Researcher: The target is a DUF7696 family protein from Geminicoccus, possibly just one domain of it: MTGIKVRSELSDEPVDIYSEAWRHECECRYVLDGLHSKESRNRWLYGSPDGAQPADGNFPRGCVAKIRGVEAADRIKAGVLDIIQSRKTRAAASS

The starting binder is a nanobody, numbered sequentially along its chain: DVQLVESGGGLVQPGGSLRLSCAASESILRLGRMAWYRQGPGEQRELVAVIYSTGNTKYADSVKGRFTISRDNAKNMVYLLMSNLRPEDTAVYYCNRFDESPWGQGTQVTVSS

A model of the two together, with the target as the first chain:
């Protein structure tokens, strides 16, 4: 079965909607678009409004870094930043 | 917040190669896309290469097939491998988070016979 492709805001390349890459992007989009401040996104990912990583690695309960590990939280943060940059670039091009 | 320091520039003959390095003060795993820019004498700064958080890369047409951007997550380094260098590649090269951080001092690349 041939996959359906959409343009990724993460990489500006076509991505198959049934892929792990698209599922990851959808999570990043949820974090960016569903959590309306840098502080709320940091709290979701790392359990604190500044996104500080504890020296002992003991993240607060309920955040992505605690539940899924710090590497998962870092990957989402990086993806959110990539989407922000893609949107800035498209906005500048439309001016 | 994040410090980015460029190095590895120098004087090289046409057709030569150089590898530029960008040292980051924190884990590049969480920084999003990273890019190399350059500014030639009397020119505006231009984008040269991008590496996205996914590992995907893009290049300016003038350097495609000659330059390679890469990263080493363990060392917190982003690299630009420049091959088959030409005089028009002469510039100060900058590493940045797609215009997110203050520009560093850059590293001078001079291609001259």
């Amino acid at each position: 079965m041939t996959g359906i492709k959409v343009r990724s805001e993460l990489s500006d390349e076509p991505v198959d909607i049934y892929s792990e890459a698209w599922r990851h992007e959808c999570e990043c989009r949820y974090v960016l678009d569903g959590l309306h401040s840098k502080e709320s996104r940091n709290r979701w990912l790392y359990g604190s409004p500044d996104g500080a990583q504890p020296a002992d690695g003991n993240f607060p309960r309920g955040c992505v870094a605690k539940i899924r590990g710090v590497e998962a939280a870092d990957r989402i943060k990086a993806g959110v930043l990539d989407i922000i940059q893609s949107r800035k670039t498209r906005a500048a091009a439309s001016s | 917040d994040v410090q980015l320091v460029e190095s590895g520039g120098g004087l090289v003959q046409p057709g030569g190669s150089l590898r530029l390095s960008c040292a980051a003060s924190e884990s590049i795993l969480r920084l999003g896309r990273m890019a190399w820019y350059r500014q030639g004498p009397g020119e505006q700064r231009e984008l040269v290469a991008v590496i996205y958080s996914t590992g995907n890369t893009k290049y300016a047409d003038s350097v495609k097939g000659r330059f390679t951007i890469s990263r080493d997550n363990a060392k917190n380094m982003v690299y630009l491998l420049m091959s088959n260098l030409r005089p028009e590649d002469t510039a100060v090269y900058y590493c940045n988070r797609f215009d997110e951080s203050p520009w560093g001092q850059g590293t001078q690349v001079t291609v001259s016979s």

Where do they meet?

Modeller: Mainly along a target helix running from D74 to T89, with the loop around S11 beside it. The binder contributes R30 and R33 from CDR1, Y52, S53, N56 and K58 from CDR2, and F98 from CDR3. All structures and binding outcomes here come from computation, not measurement. Each design is built on the reference, meaning the current leader, and compared with it.

Researcher: The first design changes L to S at position 29 and D to R at position 99. L29 grazes the target's D74 and A78, while D99 has no lasting contact. What happens?

Modeller: Predicted binding is stronger, and this becomes the reference. S29 rests against D74, and R99 hydrogen-bonds to the target's T89. Arginine's reach may help, but the mutations arrive together, so neither can claim the gain.

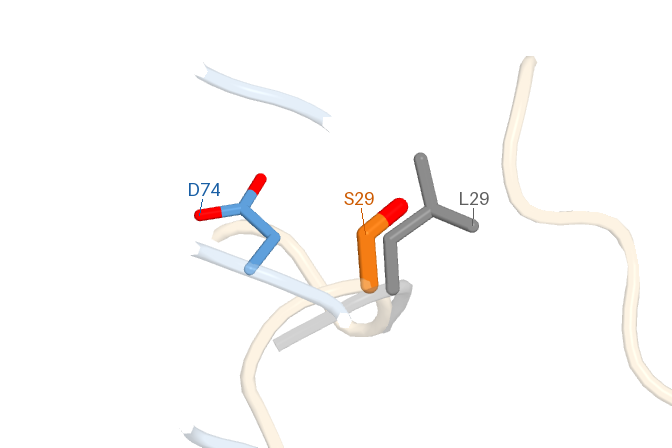
L to S at position 29 beside target D74, with old side chains gray, new ones orange and target residues blue. Dashes in these pictures mark polar contacts in a single prediction; the discussion ignores those that don't recur across predictions.

Researcher: Next come Y to F at position 52 and R to N at position 99. Y52 touches the target's S11 and hydrogen-bonds to D12; R99 bonds to T89.

Modeller: The calculation finds little difference, so the reference stays. F52 keeps only S11, and N99 loses touch with the target. New salt bridges, from binder K58 to target D12 and binder E100 to target K88, may compensate.

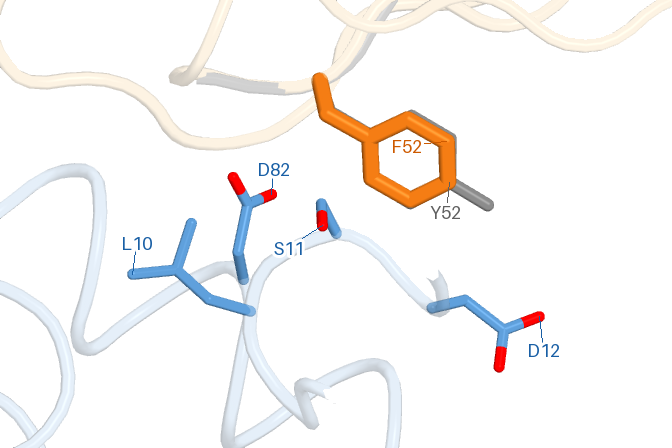
Y to F at position 52, with target L10, S11, D12 and D82.

Researcher: What about G to L at position 32 and Y to K at position 52? G32 brushes the target's A78, L81 and D82, and Y52 lies against S11 and D12.

Modeller: That is strongly disfavored by the calculation, which cannot place the binder reliably. Leucine may crowd the helix where glycine needs no room, though lysine could also be responsible.

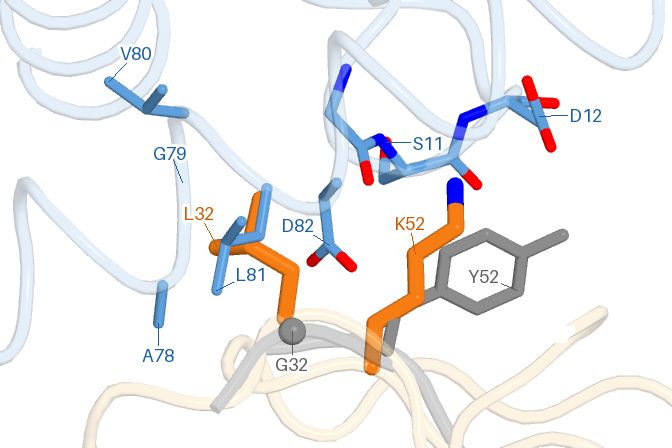
G to L at position 32 and Y to K at position 52, overlaid on the earlier pose near target S11, D12, A78 and D82.

Researcher: And G to S at position 32 with R to G at position 99? G32 skims the helix, and R99 holds the target's T89.

Modeller: Predicted binding is much weaker. S32 only grazes A78 and D82, and G99 makes no lasting contact. Since asparagine gives up T89 at little apparent cost, I suspect position 32 needs glycine's small size or backbone freedom, although added flexibility at 99 could matter.

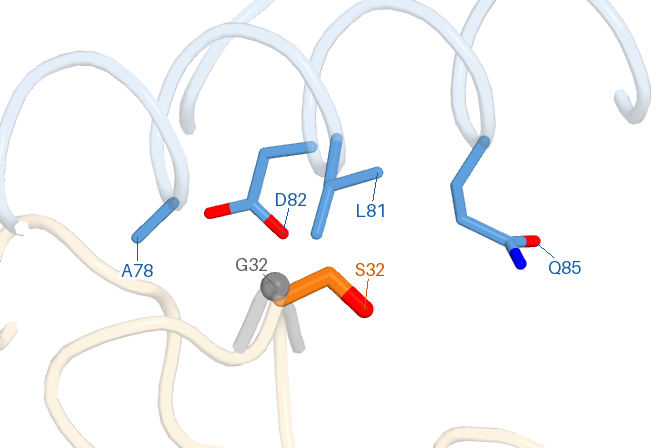
G to S at position 32, with target A78, L81, D82 and Q85.

Researcher: Take S to T at position 29 and R to K at position 30. Both old residues touch the target's D74. R30 also meets Y46, bonds to the G51 backbone and sits near the like-charged K77.

Modeller: The modelled interface deteriorates sharply. Both new residues contact D74, but K30 loses Y46 and G51. Lysine keeps the charge without arginine's flat, hydrogen-bonding guanidinium group, which may be what this spot needs. Threonine's share is unknown.

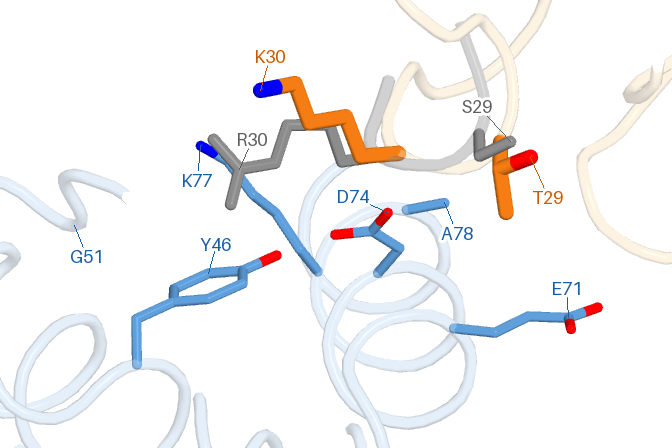
S to T at position 29 and R to K at position 30, near target Y46, G51, D74 and K77.

Researcher: Now R to P at position 33 and T to I at position 54. R33 forms salt bridges with the target's D12 and D82, bonds to S86 and touches Q85. T54 lies against L10 and S11.

Modeller: The calculation favors this pair, making it the new reference. P33 nestles against L81, D82 and Q85. I54 keeps L10 and S11, and its backbone bonds to D82. The binder's Y52 shifts from the loop to D82, while R99 gains hydrogen bonds to Q85. Better nonpolar packing plausibly offsets the lost salt bridges.

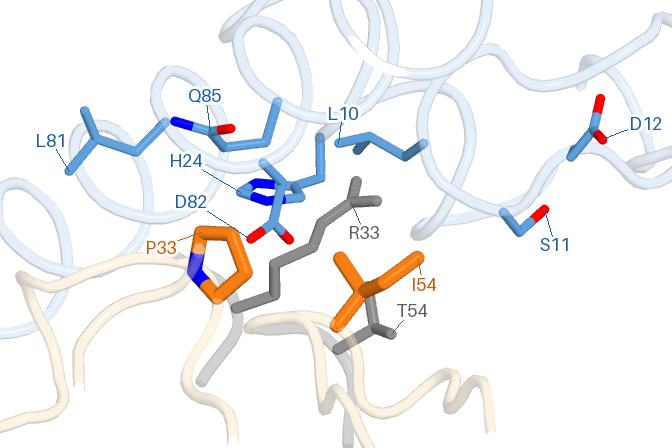
R to P at position 33 and T to I at position 54, with target L10, S11, L81, D82 and Q85.

Researcher: How do R to V at position 30 and S to M at position 53 fare? R30 now touches the target's Q53 and forms a salt bridge with D74. The binder's S53 sits against A78 and hydrogen-bonds to D82.

Modeller: Predicted binding is far weaker, and no dependable arrangement emerges. Valine cannot form a salt bridge, and methionine puts bulk in place of a small hydroxyl. Either might dislodge the binder.

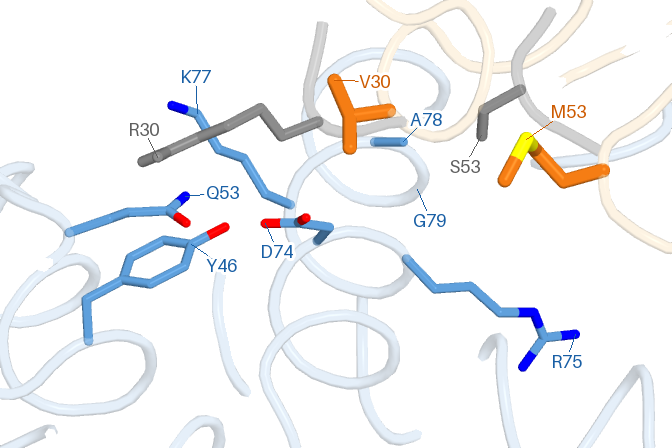
R to V at position 30 and S to M at position 53, near target Y46, Q53, D74 and A78.

Researcher: Consider P to L at position 33 and Y to R at position 52. P33 touches the target's L81, D82 and Q85, and Y52 touches D82.

Modeller: This design is heavily disfavored by the calculation. L33 bonds to D82 through its backbone but loses proline's packing, and R52 turns toward the target's L10 and S11. Both rings leave the helix, which may loosen the fit.

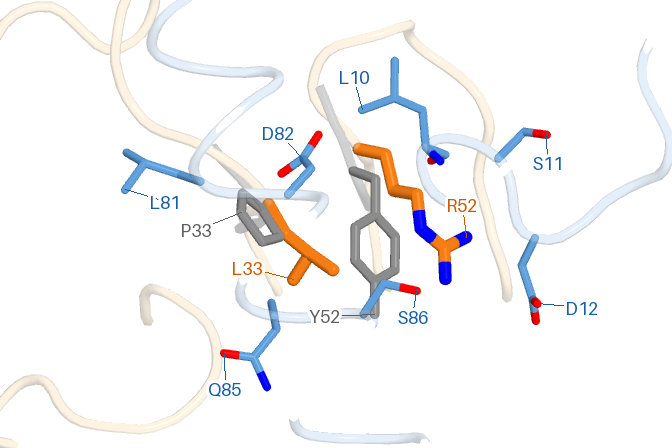
P to L at position 33 and Y to R at position 52, with target L10, S11, L81, D82 and Q85.

Researcher: In CDR3, what of F to I at position 98 and R to Y at position 99? F98 leans on the target's Q85, and R99 hydrogen-bonds to Q85 and T89.

Modeller: Predicted binding is weaker. I98 still meets Q85, but Y99 hardly reaches it. The lost polar contacts could account for this, as could the missing ring at 98.

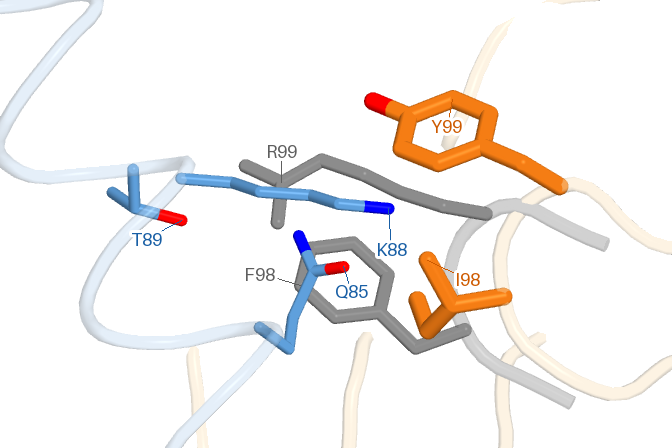
F to I at position 98 and R to Y at position 99, facing target Q85, K88 and T89.

Researcher: Then S to N at position 29 and N to K at position 56. S29 only brushes the target's D74, R75 and A78 in this reference, and N56 brushes L10 and S11.

Modeller: The modelled interface holds about level, and the reference stands. N29 stays peripheral, while K56 touches S11 and forms a salt bridge with D12. Charge pairs at an exposed edge often add little because water competes for both partners.

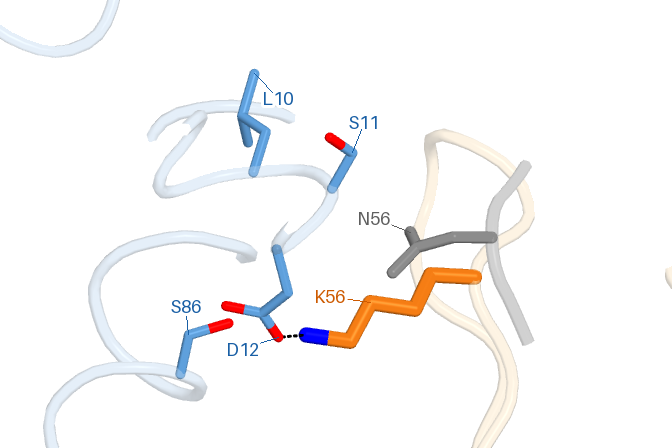
N to K at position 56, near target L10, S11 and D12.

Researcher: What follows from S to Y at position 29 and R to H at position 99? S29 has light contact near the target's D74, and R99 spans Q85 and T89.

Modeller: A large deterioration of the modelled interface. Y29 presses against D74 and R75. H99 touches Q85 and K88 and bonds to T89, but no longer to Q85. Tyrosine may be too bulky or histidine too short; the contacts don't settle it.

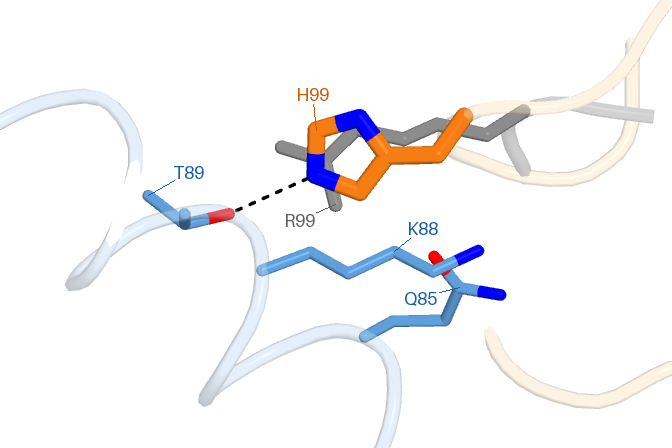
R to H at position 99, with target Q85, K88 and T89.

Researcher: Suppose we change P to R at position 33 and Y to F at position 52. P33 sits against the target's L81, D82 and Q85, and Y52 against D82.

Modeller: Predicted binding is essentially unchanged, so we keep the reference. R33 recovers its D82 salt bridge and S86 bond, and F52 moves to S11 and D12. The bonds from binder I54 to D82 and R99 to Q85 disappear, so they seem replaceable. Proline evidently isn't essential, which hints that isoleucine at 54 contributes to the earlier gain.

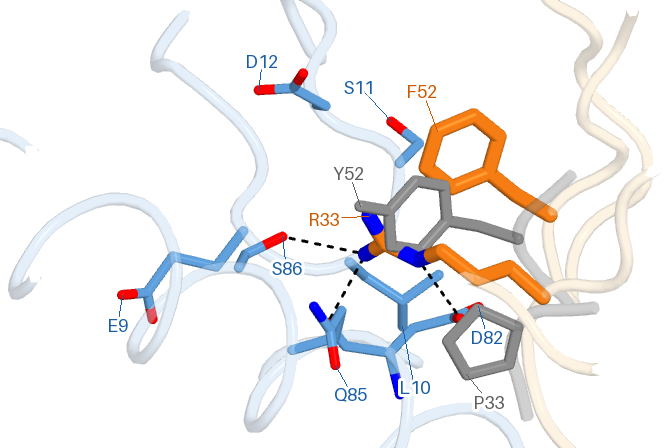
P to R at position 33 and Y to F at position 52, near target S11, D12, D82, Q85 and S86.

Researcher: What about R to K at position 30 with F to R at position 98? R30 contacts the target's Q53 and D74, and F98 contacts Q85.

Modeller: The calculation strongly disfavors it. K30 touches D74 without the salt bridge and loses Q53, while R98 merely skims Q85 and T89. New salt bridges from the binder's K58 and E100 don't rescue it, suggesting they cannot replace what either original residue provides.

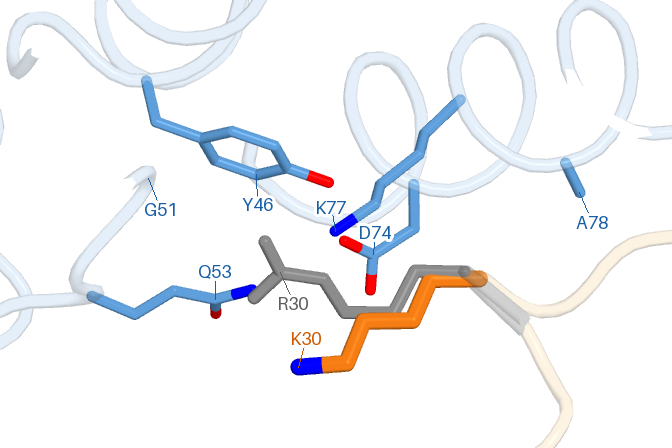
R to K at position 30, near target Y46, Q53, D74 and K77.

Researcher: Next, S to T at position 53 and R to F at position 97. The binder's S53 meets the target's A78 and bonds to D82, while R97 grazes L81.

Modeller: Much weaker binding is predicted. T53 preserves serine's contacts, F97 makes no stable ones, and the binder's R99 lets go of Q85. These changes hardly explain so large a drop. Threonine's methyl may strain the fit, or R97 may support the shape of CDR3.

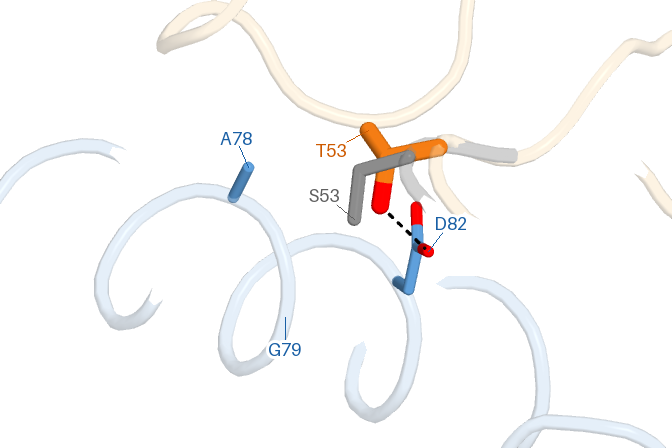
S to T at position 53, with target A78, G79 and D82.

Researcher: And Y to F at position 52 with I to M at position 54? Y52 touches the target's D82, and I54 touches L10 and S11 and bonds to D82 through its backbone.

Modeller: The modelled interface deteriorates. F52 stays against D82, but M54 retains only L10. Phenylalanine appears in designs that hold level, so methionine is the likelier cause, perhaps fitting less snugly than branched isoleucine.

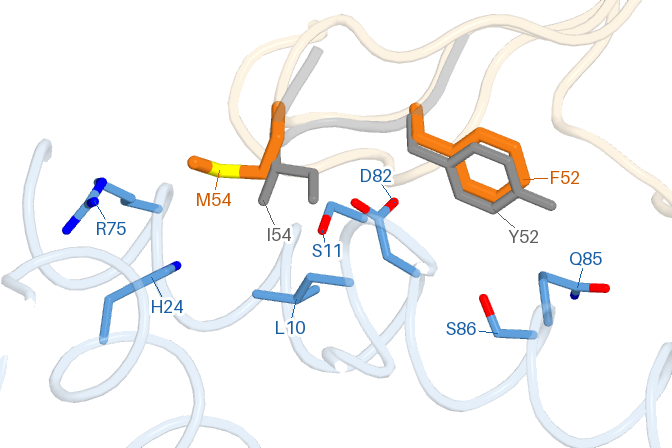
Y to F at position 52 and I to M at position 54, near target L10, S11 and D82.

Researcher: How about P to L at position 33 and F to Y at position 98? Both old residues touch the target's Q85, and P33 also meets L81 and D82.

Modeller: Predicted binding falls steeply. L33 contacts D82 and Q85 but not L81, Y98 stays on Q85, and the binder's Y52 leaves D82. Leucine may offer neither proline's compact fit nor arginine's charge, though tyrosine's hydroxyl could also interfere.

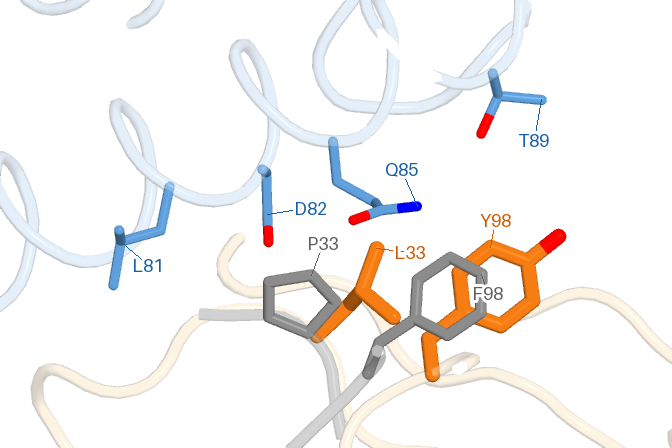
P to L at position 33 and F to Y at position 98, with target L81, D82, Q85 and T89.

Researcher: Take R to K at position 30 and P to Y at position 33. R30 holds the target's Q53 and D74, and P33 covers L81, D82 and Q85.

Modeller: The modelled interface is far poorer. K30 again loses Q53 and the salt bridge. Y33 bonds to Q85 and, through its backbone, to D82, but leaves L81. Every design with lysine at 30 drops sharply, which implicates it, although it never appears alone.

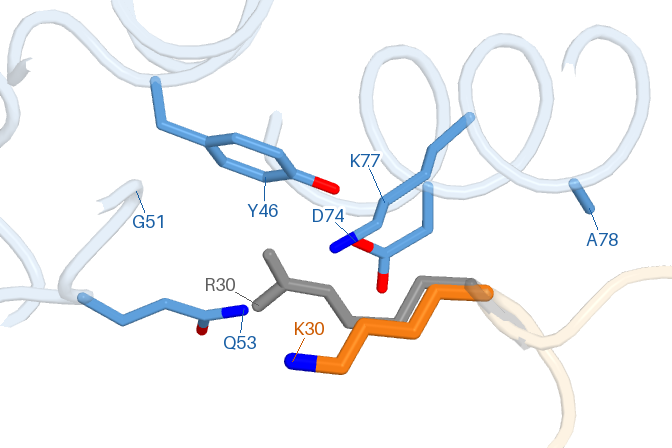
R to K at position 30, beside target Y46, G51, Q53 and D74.

Researcher: Which design leads overall?

Modeller: The one carrying S29, P33, I54 and R99. Its predicted binding is far stronger than the starting design's, and its interface is confidently modelled: DVQLVESGGGLVQPGGSLRLSCAASESISRLGPMAWYRQGPGEQRELVAVIYSIGNTKYADSVKGRFTISRDNAKNMVYLLMSNLRPEDTAVYYCNRFRESPWGQGTQVTVSS

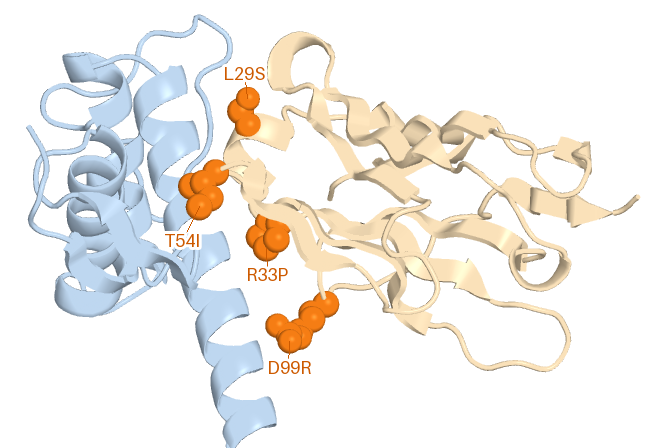
The final complex, with the target pale blue, the binder pale orange and side chains that differ from the start as orange spheres.

Researcher: So what does this target want from a binder?

Modeller: The predictions favor a close fit along the helix, centred on the target's D82 and Q85. On the binder, that means arginine at 30 for D74, glycine at 32, and either compact proline or salt-bridging arginine at 33. It means a small serine at 53 bonding to D82, an aromatic ring at 52, and branched, nonpolar isoleucine at 54 against L10 and S11. In CDR3, they favor phenylalanine at 98 against Q85 and arginine at 99 reaching Q85 and T89.

Mutations come in pairs, so individual preferences remain inferences. Still, the predictions argue against lysine or valine at 30, any side chain at 32, leucine or tyrosine at 33, positive charge at 52 and enlargement at 53. Extra salt bridges at the rim do not appear to make up for disturbing that fit.